# Nanobody design against the GntR-family regulator YhcF

The target is the DNA-binding transcriptional regulator YhcF from Microbacteriaceae, possibly a single domain of it: MLITVDPGARASLADQVAAQIRHAIARGEFRNGERLPSARELAAAVDVNMHTVLRAYAQLQDDGLIELRRGRGATVLRSGNASFDRLRSLVVELREQAETLGVPLDDLYAMIKGAR

The starting nanobody (VHH), numbered sequentially along the chain rather than by an antibody scheme: QVQLVESGGGSVQAGGSLRLSCAASGNISDLLIEGWFRQAPGKEREGVAALNLPFDISYYADSVKGRFTVSLDNAKNTVYLQMNSLKPEDTALYYCAATSELVVDGPLSENNYRYWGQGTQVTVSA

The predicted pose of the binder on its target:
Amino acid sequence: MLITVDPGARASLADQVAAQIRHAIARGEFRNGERLPSARELAAAVDVNMHTVLRAYAQLQDDGLIELRRGRGATVLRSGNASFDRLRSLVVELREQAETLGVPLDDLYAMIKGAR
Amino acid sequence: QVQLVESGGGSVQAGGSLRLSCAASGNISDLLIEGWFRQAPGKEREGVAALNLPFDISYYADSVKGRFTVSLDNAKNTVYLQMNSLKPEDTALYYCAATSELVVDGPLSENNYRYWGQGTQVTVSA
């Protein structure tokens, strides 16, 4: 898992870290129950302070993607992975229908953006 | 629910040491932070130390930094507060507290803690 932060971006460092981990989970990079790095390890690897990582992990737990446990750190939840598995399946189906109907990708993007 | 029981209080001369224990029982798997608080006679209760349980990250009030150490014995579901180089100013009723929310900001603020013990007295004589 490669995480990079931009201190000049609008999003806070914690939001940037959380978003990149969320994206990695959505891409299927973690097995159910796989342990994420400790707050200290990730903070050192990304060069942010530990509070930034703790805030990112708290957000991911609130989103239902990971759980925090005494003595076990942070682990990826099956329910979090399953939610993204279903989303990926729906996206594949959407792209297949668009191809069948001859809808260009840019038009598909516009349709998704307007659906809300 | 969660029950917290403090022990290890007592009387000691200045310069001495005591170790407080906070044993947790009940639905404890969700607890994410444990804190130690103290209240001296006529004073407001103040945070002393706290421990982030998933990552073993400790926090200390400036008045006790370097003298007090918090640690977890996960097998016994017990958090310890080792108090060294005790001063008469450390005399207080000491409380263990815990909560199931990850407290990133204000780990020494009592308002962030849901569960509380009944307290154990520490008396440090000059």
């Amino acid at each position: 898992m490669l995480i990079t932060v931009d201190p000049g971006a609008r999003a806070s460092l914690a939001d940037q870290v959380a978003a990149q981990i969320r994206h990695a989970i959505a891409r299927g990079e973690f097995r159910n129950g796989e342990r994420l790095p400790s707050a200290r390890e990730l903070a050192a690897a990304v060069d942010v302070n530990m509070h930034t990582v703790l805030r990112a992990y708290a957000q991911l737990q609130d989103d239902g993607l990971i759980e925090l446990r005494r003595g076990r750190g942070a682990t990826v939840l099956r329910s979090g992975n399953a939610s993204f598995d279903r989303l990926r399946s729906l996206v594949v189906e959407l792209r297949e229908q668009a191809e069948t109907l001859g809808v260009p990708l840019d038009d598909l993007y516009a349709m998704i953006k307007g659906a809300r | 629910q969660v029950q917290l029981v403090e022990s290890g209080g007592g009387s000691v001369q200045a310069g001495g040491s005591l170790r407080l224990s906070c044993a947790a029982s009940g639905n404890i798997s969700d607890l994410l932070i444990e804190g130690w608080f103290r209240q001296a006679p006529g004073k407001e209760r103040e945070g002393v130390a706290a421990l982030n349980l998933p990552f073993d990250i400790s926090y200390y009030a400036d008045s006790v930094k370097g003298r007090f150490t918090v640690s977890l014995d996960n097998a016994k579901n017990t958090v310890y507060l080792q108090m060294n180089s005790l001063k008469p100013e450390d005399t207080a009723l000491y409380y263990c507290a815990a909560t199931s929310e990850l407290v990133v900001d204000g780990p020494l603020s009592e308002n962030n803690y849901r569960y509380w013990g009944q307290g154990t007295q520490v008396t440090v004589s000059a």

The site on the target combines helix residues (A39, R40, M50, H51, L54, R55, Y57, A58, Q61), loop residues P37 and S38, and a stretch of strand and loop from L68 to A74. It offers hydrophobic side chains alongside several arginines. At the start, the binder's CDR1 meets target L68 and R69, and framework N74 hydrogen-bonds to target R70. CDR2 spans the target's helices and strands, while CDR3 lies mainly against target H51, L54, R55 and A58.

All structures and binding outcomes here are computed predictions, and none comes from an experiment. Each trial makes one or more swaps in the parent, meaning the best design so far, and is compared with it.

Trial 1. E34M in CDR1 is predicted to be harmful. E34 has no consistent contact with the target, yet with methionine there the binder cannot be placed reliably. The contacts do not explain this, though the glutamate may help shape the nanobody's own loops.

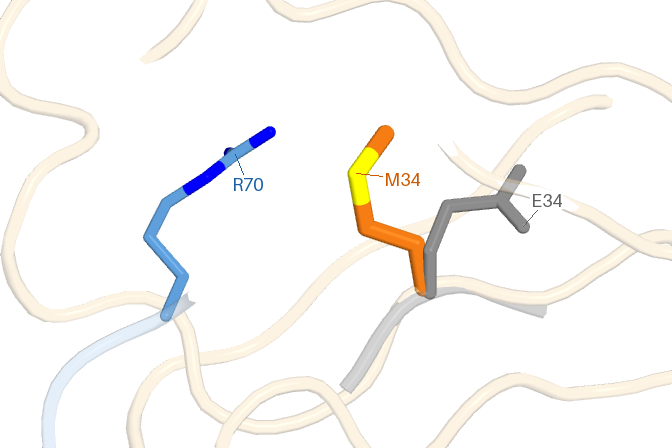
E34M is overlaid on the parent's pose near target R70, with the old side chain in gray, the new one in orange and the target in blue. The close-ups each come from a single predicted structure, whose polar contacts are dashed; a bond that most other predictions lack is treated as absent in the text.

Trial 2. L102I in CDR3 leaves predicted binding about the same. Leucine and isoleucine both rest against target A58 and L68, so this hydrophobic patch seems indifferent to where a side chain of that size branches. The parent keeps L102.

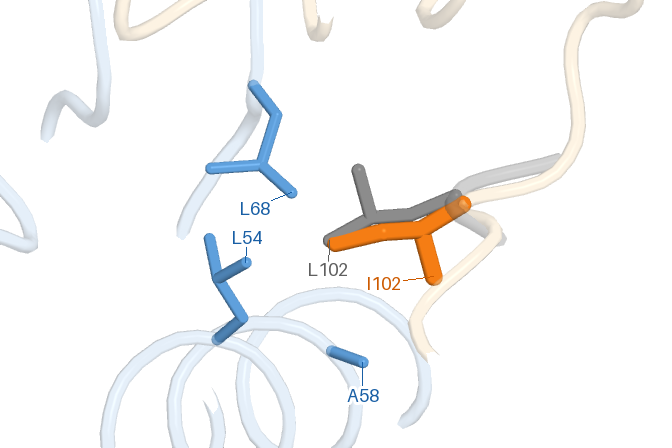
L102I is shown with target L54, A58 and L68.

Trial 3. N52F in CDR2 is expected to reduce affinity. N52 only grazes target L54, whereas phenylalanine packs against it. The added hydrophobic contact does not pay off, perhaps because the ring crowds neighboring binder residues or because the asparagine supports the CDR2 turn. N52 stays.

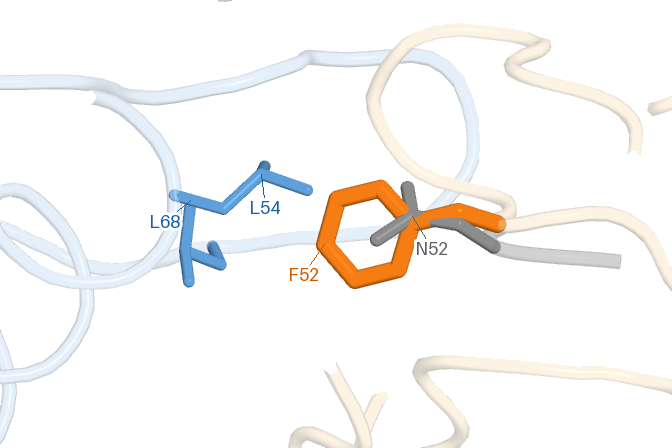
N52F is shown beside target L54 and L68.

Trial 4. With L53K in CDR2, predicted binding is much weaker. L53 lies against target R70, and its backbone hydrogen-bonds to the backbone of target G71. The lysine variant has no dependable binding pose. Placing a positive charge beside the arginine is a plausible part of the cost.

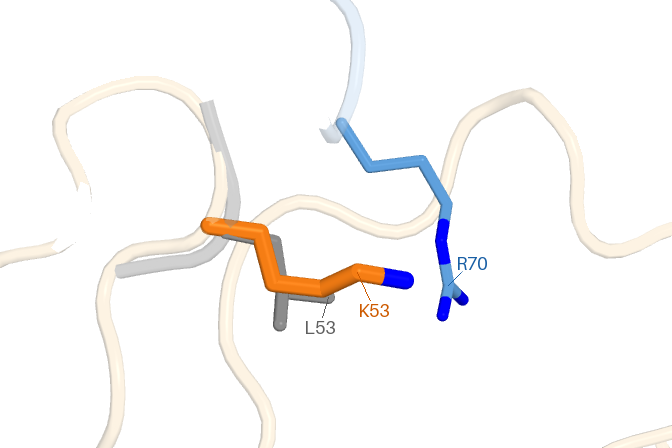
L53K is overlaid on the parent's pose beside target R70.

Trial 5. L53I, at the same position, is strongly disfavored by the calculation, and the binder's placement is again uncertain. Isoleucine matches leucine in size and hydrophobicity, so those properties alone appear insufficient. Branching next to the backbone may spoil the fit against target R70 or the approach to target G71.

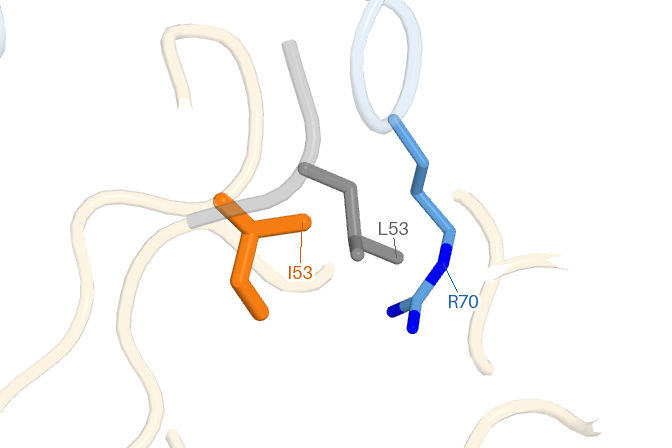
L53I is shown with target R70.

Trial 6. L32W in CDR1 together with L53Q in CDR2 is predicted to be very harmful. In the parent, L32 contacts target L68 and L53 contacts target R70; the variant yields no trustworthy complex. Either the bulky indole or the polar amide could be responsible, and this trial cannot separate them. The starting design remains the parent.

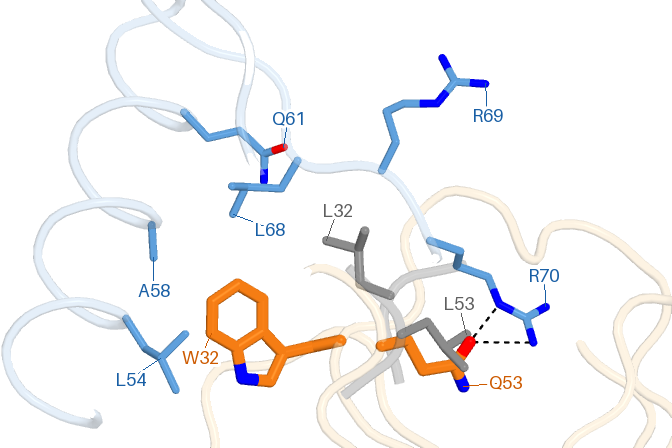
L32W and L53Q are shown among target L54, A58, Q61, L68, R69 and R70.

Trial 7. I28V in CDR1 with L102F in CDR3 is expected to enhance affinity. I28 only brushes target R70, while V28 hydrogen-bonds to it through the binder's backbone. F102 keeps the contacts with target A58 and L68 and also reaches target L54, suggesting that the ring covers this hydrophobic patch more fully. Neither swap is tested alone, so the gain belongs to the pair. Both enter the parent.

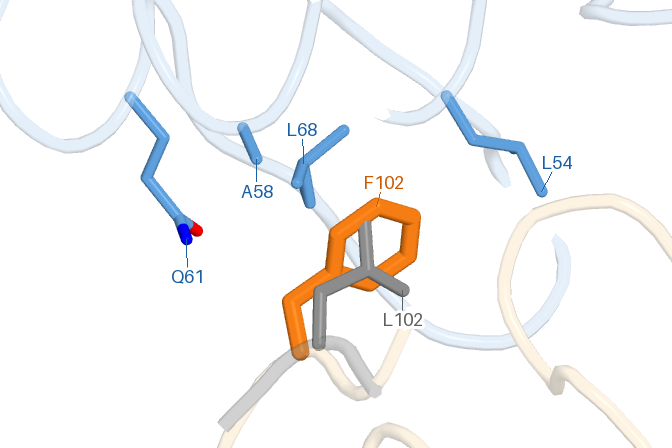
L102F is shown against target L54, A58, Q61 and L68.

Trial 8. L53Y and F55Q, both in CDR2, make predicted binding far weaker. Besides replacing the leucine next to target R70, the pair removes a ring nestled among target S38, A39, L54, Y57, L68 and G73. No reliable pose remains. Glutamine is probably a poor filler for that largely nonpolar pocket, but swaps at binder position 53 can be costly by themselves, so the blame is unresolved.

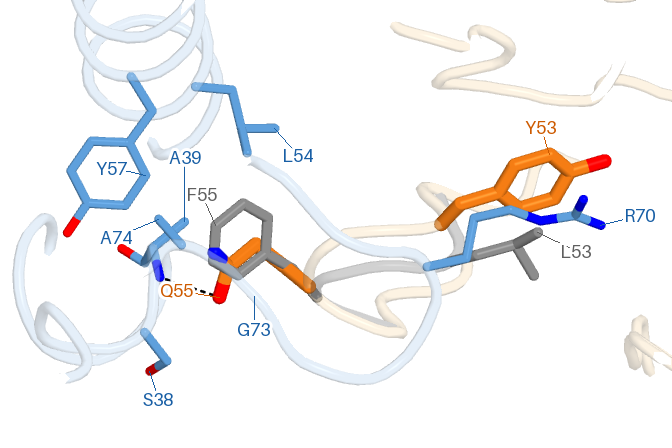
L53Y and F55Q are shown with target S38, A39, L54, Y57, R70, G73 and A74.

Trial 9. D56N in CDR2 is predicted to be harmless, with no clear gain. D56 makes only marginal contact with target R40, and N56 forms a backbone hydrogen bond to it. The negative charge therefore seems to matter little here, despite the nearby arginine. The parent retains D56.

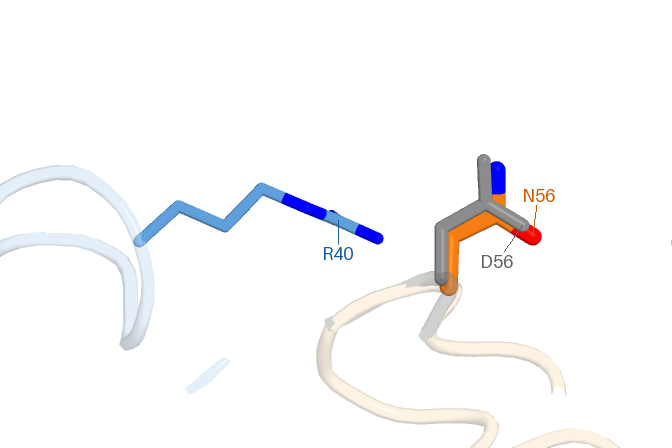
D56N is shown next to target R40.

Trial 10. S29F in CDR1 plus I57V in CDR2 is disfavored by the calculation. In this parent S29 only skims target R69 and R70, and phenylalanine does no more. I57 touches target M50 and L54, but the shorter valine reaches only M50. That lost packing may explain the result, although a cost from the mostly unused ring at position 29 cannot be excluded. Neither swap is kept.

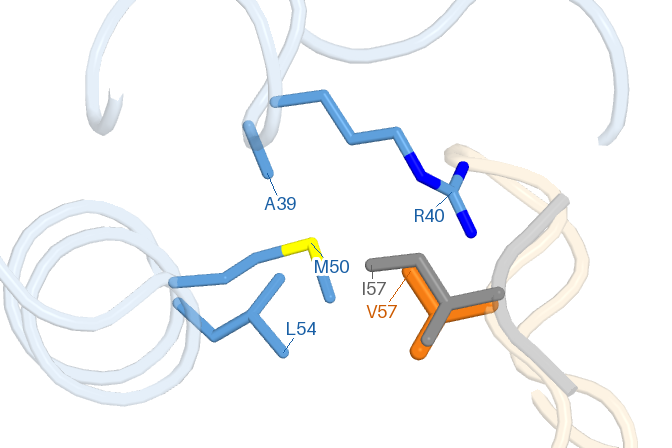
I57V is shown with target A39, R40, M50 and L54.

Trial 11. F102E and V104N in CDR3 are expected to reduce affinity sharply. In the parent, F102 covers target L54, A58 and L68, and V104 sits against target H51, L54 and R55. The variant cannot be positioned with confidence. Charged and polar groups are costly to strip of water, which likely makes them poor partners for this surface, though the share of each swap is unknown.

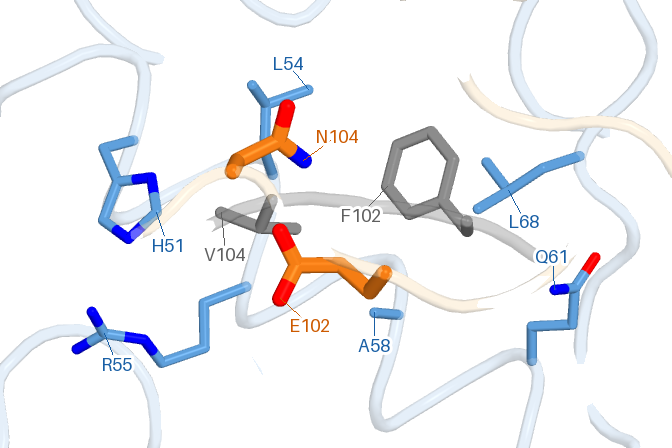
F102E and V104N are shown with target H51, L54, R55, A58, Q61 and L68.

Trial 12. With P54V in CDR2, predicted binding is stronger. Valine contacts target L68, R69 and G73 just as proline does, while the backbone hydrogen bond to target G73 is no longer seen. The contacts alone do not account for the gain; release from the proline ring may let the loop settle more comfortably. V54 joins V28 and F102 in the parent.

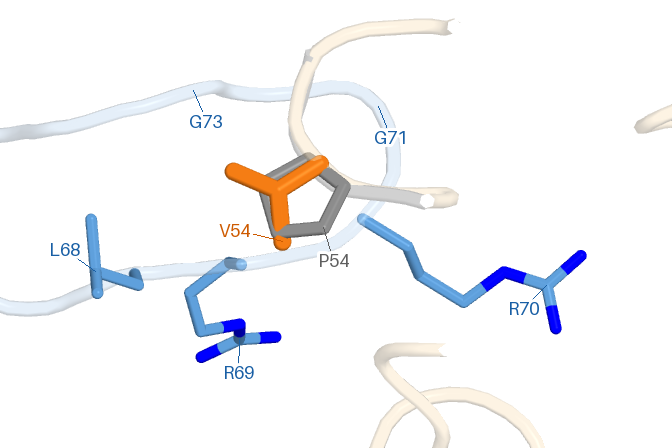
P54V is shown with target L68, R69, R70, G71 and G73.

Trial 13. L32E in CDR1 is predicted to be very harmful. L32 leans on target R69 in the current parent, and glutamate turns that contact into a salt bridge. Binder N77 also gains a hydrogen bond to target R70. These attractive-looking contacts do not explain the loss. One possibility is that desolvating a carboxylate near hydrophobic target L68 costs more than the salt bridge returns.

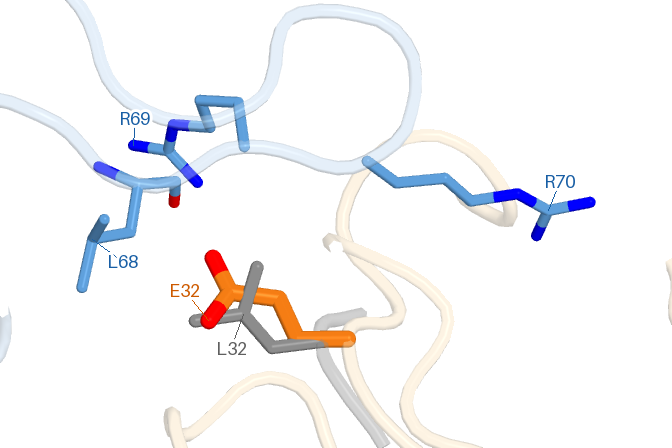
L32E is shown beside target L68, R69 and R70.

Trial 14. L53Q, now on its own, weakens predicted binding. Glutamine keeps the packing against target R70, adds a hydrogen bond to it, and pairs backbone to backbone with target G71. Elsewhere, binder F55 reaches target A74 and binder N77 hydrogen-bonds to target R70. The extra contacts leave the loss unexplained, but together with the lysine and isoleucine results it suggests that leucine's particular shape and nonpolar character suit this spot. L53 stays.

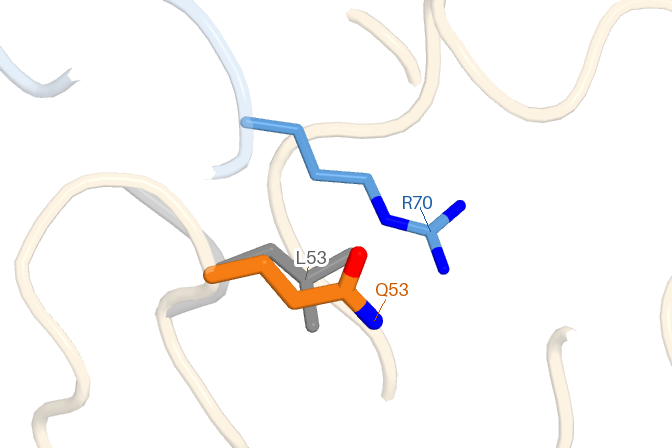
L53Q is shown with target R70.

Trial 15. F55Y with D56W in CDR2 is heavily disfavored by the calculation. F55 occupies the pocket bordered by target A39, L54, Y57 and L68, while D56 is at the edge of contact with target R40. The variant has no well-defined pose. The pocket may lack room for a hydroxyl, or tryptophan may be too large next door; the pair does not show which.

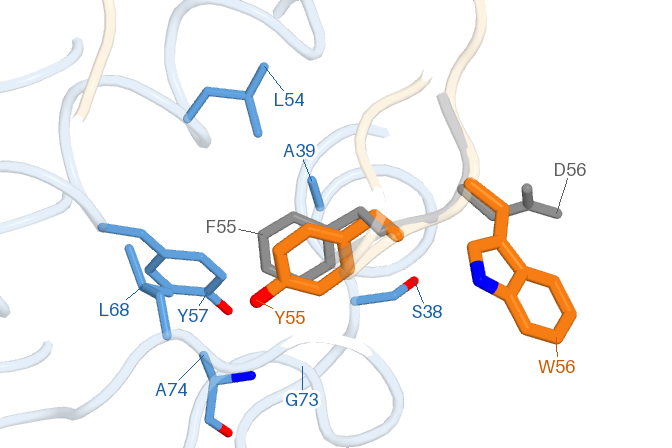
F55Y and D56W are overlaid on the parent's pose with target S38, A39, L54, Y57, L68, G73 and A74.

Trial 16. L32K in CDR1 is predicted to be helpful. Where leucine contacts target R69, lysine lies against target L68. Its long carbon chain may supply the packing while its charged tip stays in water, which the shorter glutamate would do less easily. Simple charge matching to target R69 would have suggested the opposite order for these two residues. K32 is carried forward.

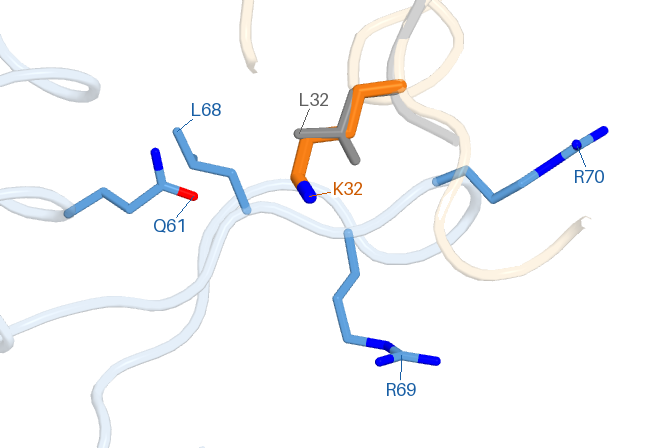
L32K is shown with target Q61, L68, R69 and R70.

Trial 17. S58P in CDR2 has little effect on predicted binding. Neither serine nor proline makes a lasting contact with the target, and the backbone apparently tolerates the restriction. The parent keeps S58.

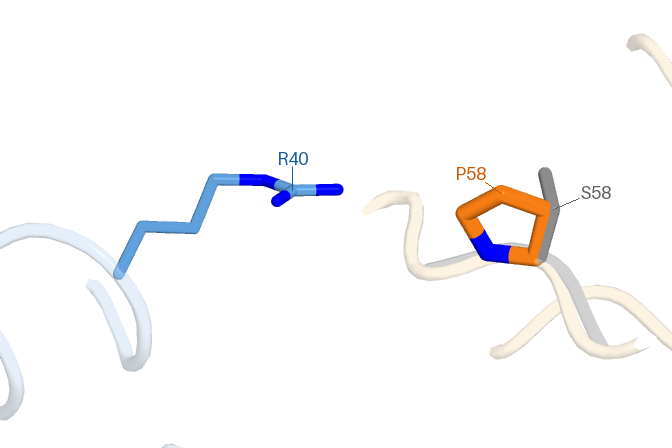
S58P is shown with target R40.

The best design overall is the one from trial 16. It carries I28V, L32K, P54V and L102F, its modelled interface is confident, and its predicted binding is far stronger than that of the start.

Its sequence is: QVQLVESGGGSVQAGGSLRLSCAASGNVSDLKIEGWFRQAPGKEREGVAALNLVFDISYYADSVKGRFTVSLDNAKNTVYLQMNSLKPEDTALYYCAATSEFVVDGPLSENNYRYWGQGTQVTVSA

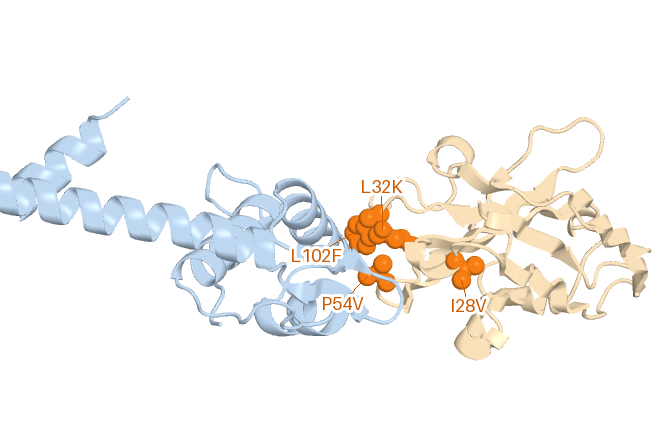
The whole final complex is shown with the target in pale blue, the binder in pale orange and the side chains that differ from the start as orange spheres.

The predictions favor a binder that covers the hydrophobic surface around target L54 and L68 with closely fitting nonpolar side chains. CDR2 carries much of this interface: leucine at 53 against target R70, valine at 54 along target L68, R69 and G73, phenylalanine at 55 in the pocket between helices and strands, and isoleucine at 57 across target M50 and L54. CDR3 adds phenylalanine at 102 and valine at 104. In CDR1, the favored residues are valine at 28 and lysine at 32. The preferences at binder positions 28, 55, 57 and 104, and for the ring at 102, rest on paired swaps and are less certain.

Polar contacts complete the modelled interface. Binder D105 forms a salt bridge with target R55 and a hydrogen bond with target H51, and binder N74 bonds to target R70, though neither position is varied. The backbones of binder V28, L53, D56 and V104 bond to target R70, G71, R40 and H51, respectively.

The predictions argue against replacing binder L53, and against glutamate at 32, methionine at 34 and phenylalanine at 52. More tentatively, they disfavor polar groups at 55, 102 and 104 and a shorter side chain at 57. Although the site is rich in arginines, a new salt bridge or hydrogen bond to one of them is not enough reason to expect stronger binding.